# Reshaping a minibinder's interface with MgrA

This site on the HTH-type transcriptional regulator MgrA mixes aromatic and aliphatic side chains with charged groups and exposed loop backbone. A binder has to cover the greasy surfaces without leaving the polar groups cut off from both water and hydrogen-bond partners.

Target sequence: MSDQHNLKEQLCFSLYNAQRQVNRYYSNKVFKKYNLTYPQFLVLTILWDESPVNVKKVVTELALDTGTVSPLLKRMEQVDLIKRERSEVDQREVFIHLTDKSETIRPELSNASDKVASASSLSQDEVKELNRLLGKVIHAFDETKEK

Starting binder, 68 residues: GKSPFEIALEGFQDAVERYVSDGFSEEAKEEALRYLDLMYELVGDEDEDAMDNAFFRFNDYLDYARNQ

In silico complex, binder last:
């Protein structure tokens, strides 16, 4: 008799599949309309909350490798989603700013985010509880926690 | 045929595979980063899912390598 474990009840598969399905929804309903990739959207989300920001904050917030952030931001600047500015105070610091294009997108994407939340069929209380539970999972495997 | 993006993606995937098999060599990492840059120049609307997958999988490998 083969493995009796139900795949859809495995936590790892549930996390994988949920992320994949939500991302596909975003791609089909949100990102295609605005010609965005998901990492670009995440960068903009940070900037819409606080702008300008140091590139180091983007790296930290998104848990990305600094080597991959450079091509990502270069492309975003090429398509006029951001502008990069070297600090006059510390030449080693690079700040990223919103543009008129990314400010124009901002209100429409806030509405699109509401549509994704409602499409999930989760109540506001269920969203809070899910985020709380996911936080416990993330904390359990956080590399900054002592082994 | 394959689009220019698809060709760049194959080069990227080969570089990442070598990165892993070579014990996370700096040479393979730099090659993968060059392909990543090229992929961003070529990405079209139809390539967004492939671009996202490639970007995040490479970051996962890079994170794994840092924690060895």
């Amino acid at each position: 008799m083969s493995d009796q474990h139900n795949l859809k009840e495995q936590l790892c598969f549930s996390l994988y599949n949920a992320q994949r399905q939500v991302n596909r929804y975003y791609s089909n309903k949100v990102f295609k309309k605005y010609n965005l990739t998901y990492p670009q959207f995440l960068v903009l989300t940070i900037l819409w909350d606080e702008s300008p920001v140091n590139v180091k904050k983007v790296v930290t917030e998104l848990a990305l490798d600094t080597g991959t952030v450079s091509p990502l931001l270069k492309r975003m600047e090429q398509v006029d989603l951001i502008k990069r500015e070297r600090s006059e105070v510390d030449q080693r610091e690079v700040f990223i700013h919103l543009t008129d294009k990314s400010e124009t997108i901002r209100p429409e994407l806030s509405n699109a985010s509401d549509k994704v939340a409602s499409a999930s069929s989760l109540s506001q209380d269920e969203v809070k509880e899910l985020n709380r539970l996911l936080g416990k999972v993330i904390h359990a495997f956080d590399e900054t926690k002592e082994k | 045929g394959k689009s220019p993006f698809e060709i760049a993606l194959e080069g990227f995937q080969d570089a990442v595979e070598r990165y892993v098999s070579d014990g996370f060599s700096e040479e393979a990492k730099e090659e993968a980063l060059r392909y990543l840059d090229l992929m961003y120049e070529l990405v079209g609307d139809e390539d967004e899912d492939a671009m996202d997958n490639a970007f995040f999988r490479f970051n996962d490998y890079l994170d794994y390598a840092r924690n060895q």

All structures and binding effects described here were computed, and would need confirming by experiment. Each design was made from the best binder so far, called the template, and compared with it.

Design 1. L36S and D45S changed the binder's Leu36, which rested on target Thr68 and Pro71 from helix 2, and Asp45, which grazed target Asn35 from helix 3. Where these mutations were made, predicted affinity fell sharply. No reliable bound structure emerged. Lost leucine packing may have contributed, but the two effects could not be separated.

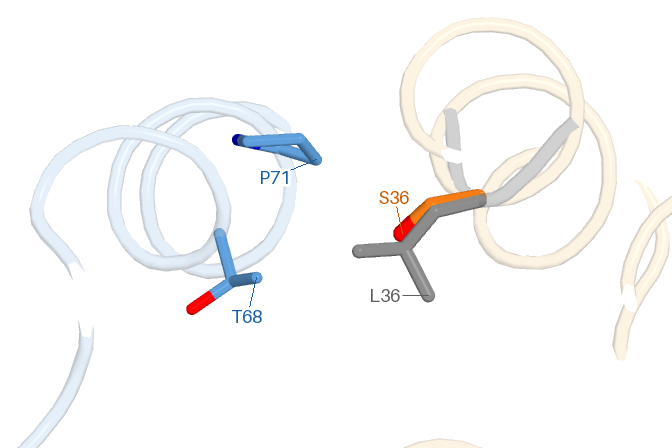
L36S overlaid on the template's pose near target Thr68 and Pro71, with the old side chain gray, the new one orange and target residues blue. Here and below, any dashes link polar atoms that lie close in one sampled model; the text goes by what most predictions agree on, which may be fewer bonds.

Design 2. E48L replaced a helix 3 glutamate that only skimmed target Phe31, Lys32, Asn35, Leu36 and Thr37. The binder bearing it was predicted to stick better than the template, and took its place. Leu48 settled against target Phe31, Lys32 and Thr37, probably because a nonpolar side chain could cover the ring and the lysine's hydrocarbon stem without burying a charge.

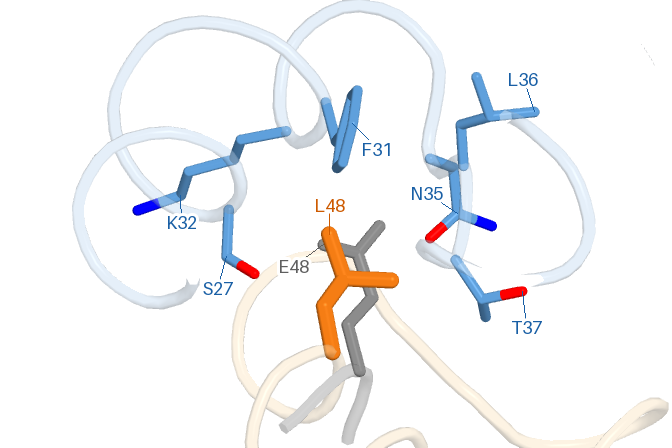
E48L beside target Phe31, Lys32 and Thr37.

Design 3. L48M exchanged that leucine, seated on target Phe31, Lys32 and Thr37, for methionine. In the model, this rendered the binder far less potent at binding than the template. Its placement became uncertain, suggesting that hydrophobicity was not enough and that leucine's branched, less flexible shape mattered.

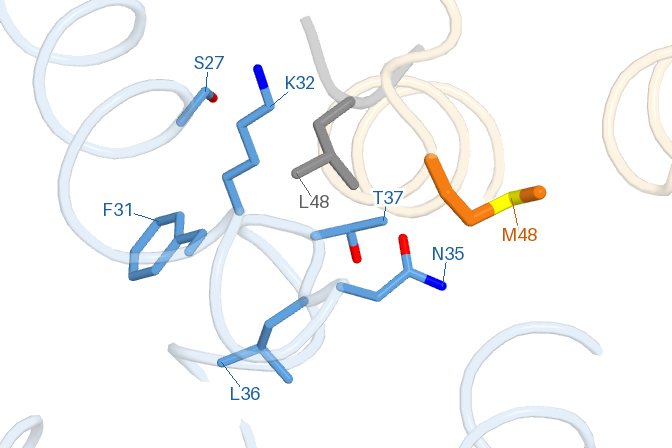
L48M overlaid on the template's pose near target Phe31, Lys32 and Thr37.

Design 4. L48G removed the side chain facing target Phe31, while D52R replaced a helix 3 aspartate that lay against target Tyr38 and hydrogen-bonded to its backbone. The takeaway for this pair: predicted binding deteriorated greatly. The complex could not be modelled with confidence, and either the missing leucine or the bulky, oppositely charged arginine could have been responsible.

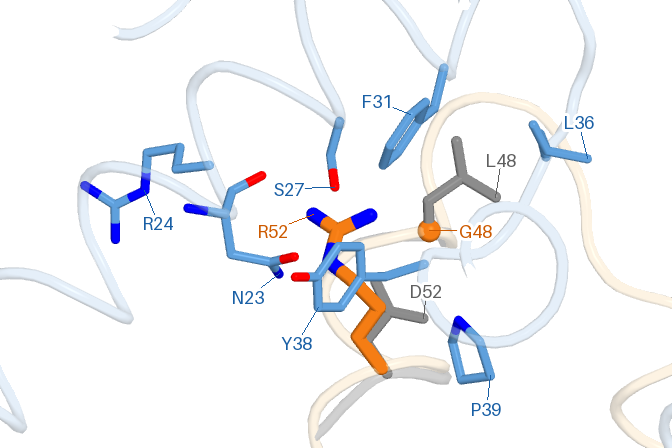
L48G and D52R overlaid on the template's pose near target Phe31, Tyr38 and Pro39.

Design 5. D45W and L48Y put aromatic rings at binder Asp45, which now touched target Lys32 and made a backbone hydrogen bond with Asn35, and at Leu48, beside target Phe31. Where both were made, computed affinity dropped steeply. No dependable contacts could be assigned; the rings may have crowded this end of the site.

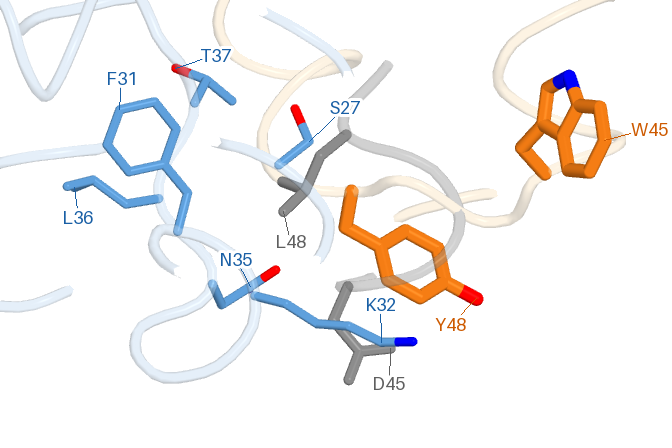
D45W and L48Y overlaid on the template's pose near target Phe31, Lys32 and Asn35.

Design 6. D52P replaced the aspartate bonded to the backbone of target Tyr38. The binder bearing it was predicted to stick far worse than the template. Pro52 touched target Asn23 and Tyr38 but lacked the hydrogen bond, a likely cost that proline's tendency to distort helices may have compounded.

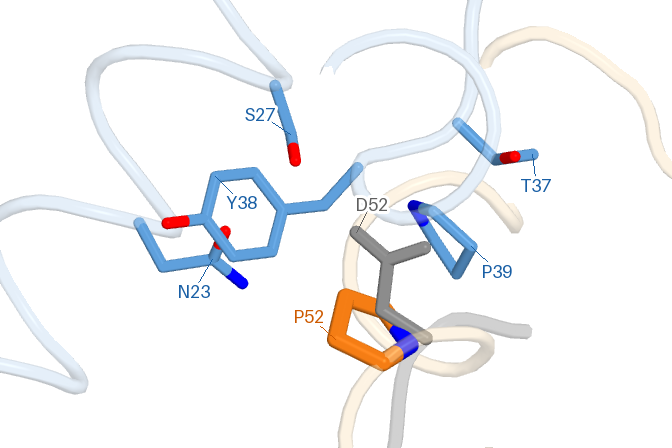
D52P beside target Asn23 and Tyr38.

Design 7. F58L shrank a helix 3 phenylalanine that leaned on target Thr68. The mutation left the binder about as potent as the template in predicted binding, and was not kept. Leu58 still reached that threonine while nearby contacts were gained and lost, so the ring appeared dispensable.

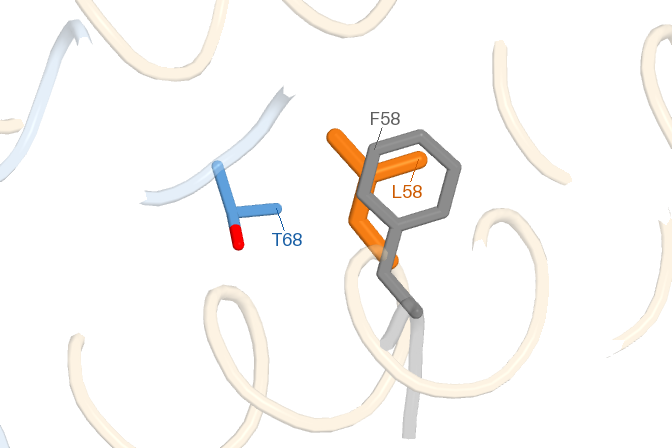
F58L beside target Thr68.

Design 8. Y40W enlarged a helix 2 tyrosine that nestled against target Pro71, Leu72 and Arg75, with a backbone hydrogen bond to the arginine. The takeaway for Y40W: computed binding deteriorated severely. The binder had no trustworthy placement, perhaps because the indole was too big for a space that accommodated a single ring.

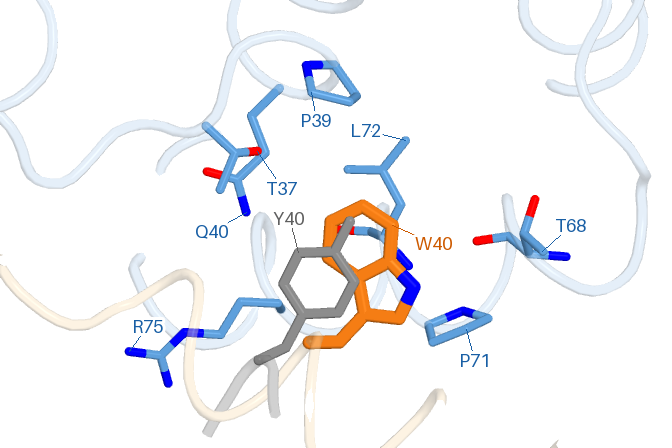
Y40W overlaid on the template's pose near target Pro71, Leu72 and Arg75.

Design 9. E41D shortened a helix 2 glutamate that brushed target Arg75, and L48R replaced the leucine on target Phe31, Lys32 and Thr37. Where these were made, predicted affinity declined. Asp41 remained peripheral, while Arg48 turned to hydrogen-bond with target Asn35 and the backbone of target Leu36. Those bonds may not have repaid the lost packing, although E41D could also have contributed.

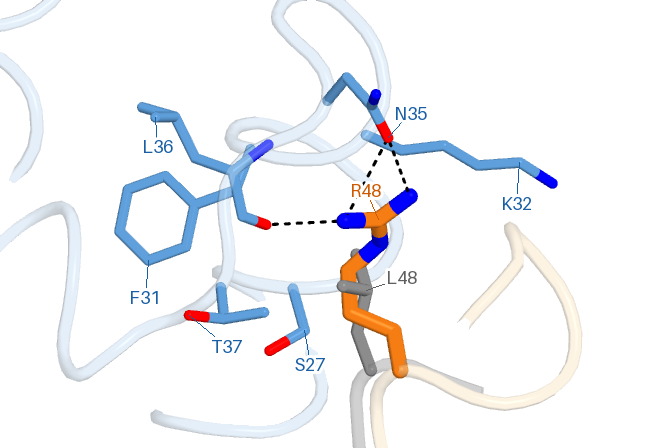
L48R beside target Phe31, Asn35 and Leu36.

Design 10. L48H put a polar ring in place of the leucine covering target Phe31. The binder bearing it was expected to stick worse than the template. His48 made the same hydrogen bonds as arginine and likewise left leucine's patch, strengthening the inference that nonpolar packing was worth more here.

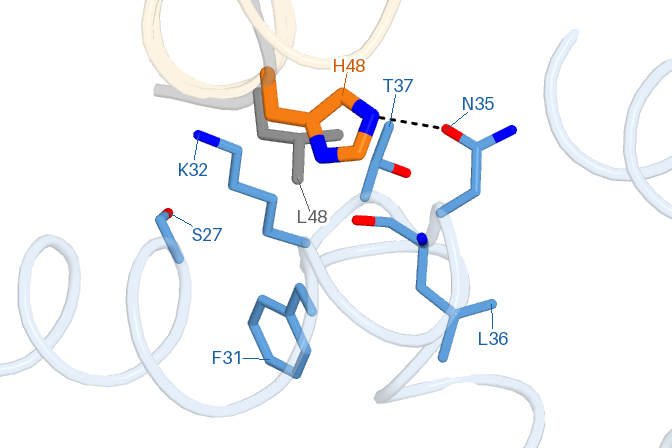
L48H beside target Phe31, Asn35 and Leu36.

Design 11. D49L and F58D altered helix 3 at Asp49, in glancing contact with target Asn23 and Ser27, and Phe58, against target Thr68. Together they rendered the binder far less potent in predicted binding. No convincing complex formed in the model. A charge at a packing position or a leucine among polar neighbours could each have been costly.

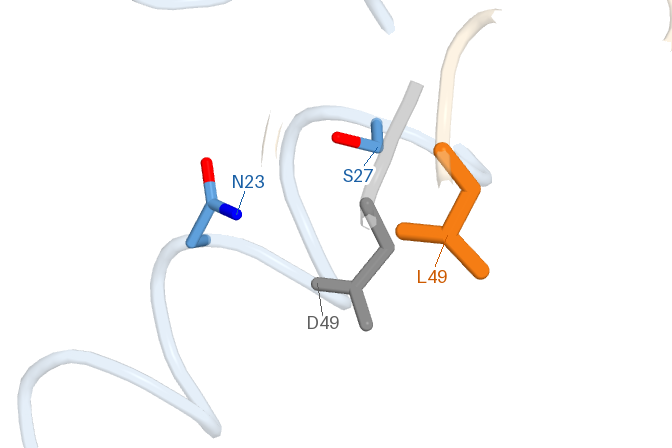
D49L beside target Asn23 and Ser27.

Design 12. L48K swapped the leucine on target Phe31, Lys32 and Thr37 for lysine. The takeaway for L48K: modelled binding deteriorated sharply. Lys48 shifted to target Asn35 and Leu36, hydrogen-bonding to the asparagine, and the binder's Leu33 and Leu36 lost touch with target Thr68. Again, a polar contact seemed a poor substitute for leucine's fit.

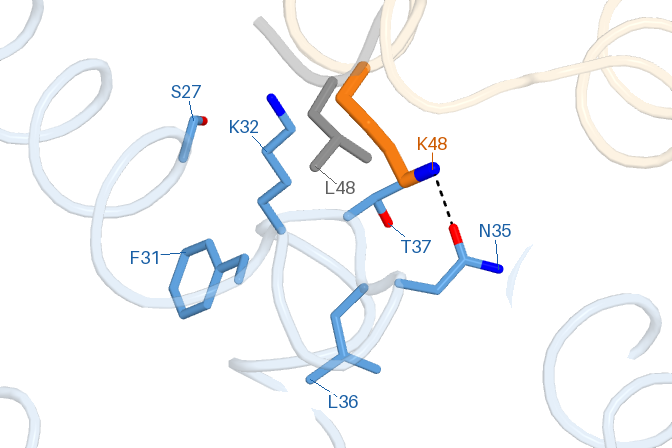
L48K beside target Lys32, Asn35 and Leu36.

Design 13. D52M put methionine in place of the aspartate that engaged target Tyr38. Where it was made, predicted affinity plunged. The bound arrangement was unresolved, but methionine, like proline and arginine, lacked the carboxylate that probably secured the target backbone.

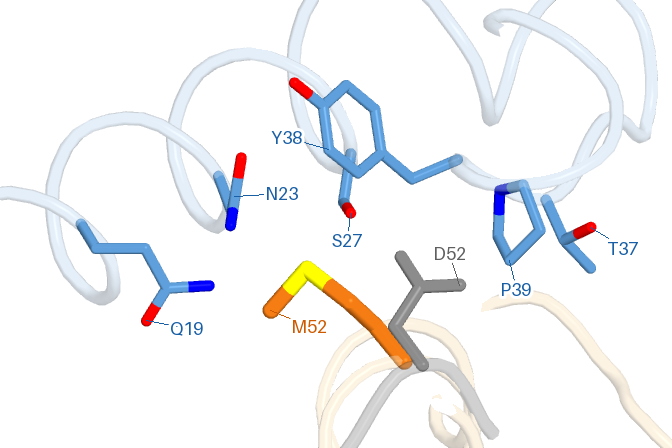
D52M overlooking target Asn23, Tyr38 and Pro39.

Design 14. D37S replaced a helix 2 aspartate salt-bridged to target Lys74, and D45P replaced the aspartate contacting target Lys32 and Asn35. The binder bearing both was predicted to stick better, and became the template. Ser37 only grazed target Pro71, which binder Leu36 no longer packed against. Pro45 rested on target Lys32 and Asn35, and binder Glu46 gained a salt bridge to that lysine. Proline may have steadied the start of helix 3, though neither mutation was tested alone.

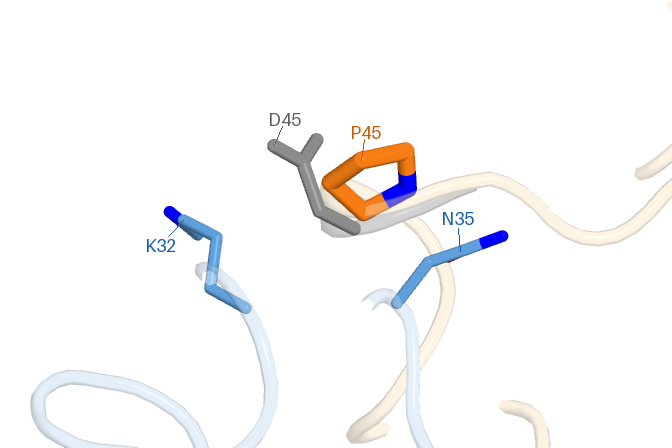
D45P beside target Lys32 and Asn35.

Design 15. F58L, at the phenylalanine on target Thr68, was paired with D63R, at a helix 3 aspartate close to the like charge of target Glu143. The pair rendered the binder more potent in predicted binding, and both were carried forward. Leu58 kept the threonine contact, while Arg63 lay along target Ala63 and Asp65 and hydrogen-bonded to the alanine's backbone. Binder Arg66 also gained a hydrogen bond to target Thr66. Since F58L alone had been neutral on the earlier template, the gain probably came from arginine relieving repulsion and engaging the loop.

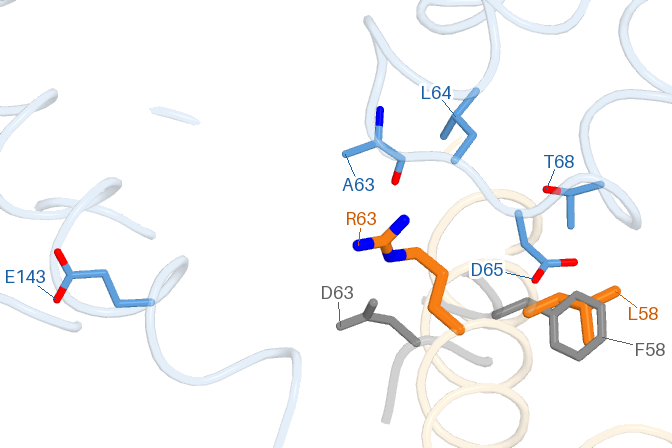
F58L and D63R beside target Ala63, Asp65, Thr68 and Glu143.

Design 16. Y40F removed the hydroxyl from the tyrosine on target Pro71, Leu72 and Arg75. The takeaway for Y40F: predicted binding held roughly steady, and the template stayed. Phe40 preserved both the packing and the backbone hydrogen bond, implying that the hydroxyl added little.

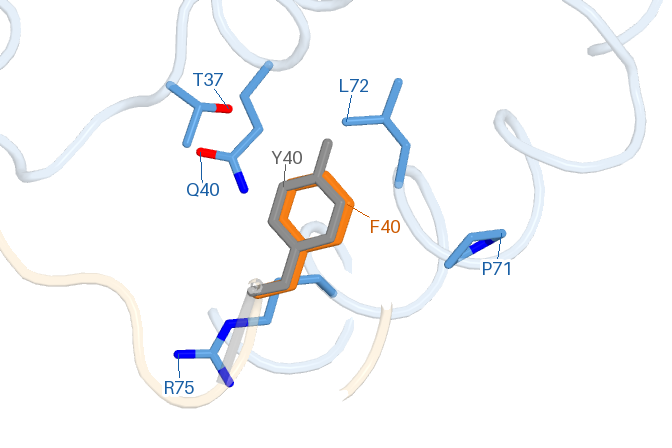
Y40F beside target Pro71, Leu72 and Arg75.

Design 17. L48I and L62N changed the leucine on target Phe31, Lys32 and Thr37 and another helix 3 leucine on target Asp65 and Gly67. Where both were made, computed affinity fell. Ile48 touched target Asn35 and Thr37 but missed Phe31 and Lys32. Asn62 hydrogen-bonded to target Asp65 but left Gly67, and binder Arg66 lost its bond to target Thr66. Lost packing at either position could explain the decline.

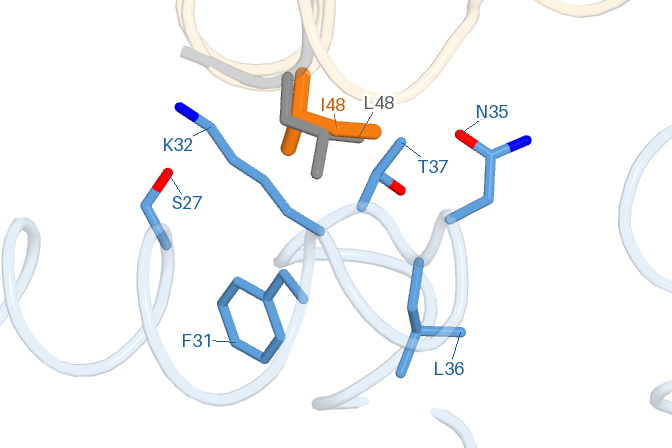
L48I beside target Phe31, Asn35 and Thr37.

The best binder overall was design 15, carrying D37S, D45P, E48L, F58L and D63R. It was predicted to bind far better than the start, with a confidently modelled interface.

Final sequence: GKSPFEIALEGFQDAVERYVSDGFSEEAKEEALRYLSLMYELVGPEDLDAMDNAFFRLNDYLRYARNQ

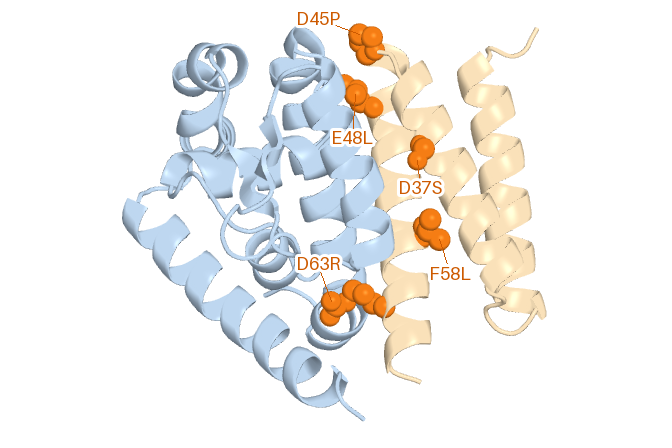
The final complex, with MgrA pale blue, the binder pale orange and side chains that differ from the start as orange spheres.

The predictions favored a binder that laid helix 3 across the site, with leucine at position 48 against target Phe31 and Lys32 and aspartate at 52 bonded to the backbone of target Tyr38. Binder position 58 accepted leucine or phenylalanine, and on helix 2, position 40 accepted tyrosine or phenylalanine. Arginine at 63, beside the target's Asp65 loop, and proline at 45 with serine at 37 were favored as parts of paired mutations. The binder's Phe55, Phe56 and Leu62 supplied further packing, and Asn59 and Arg66 polar bonds, though none was varied alone. The predictions argued against polar, charged or methionine side chains at 48, against losing the carboxylate at 52, and against tryptophan at 40.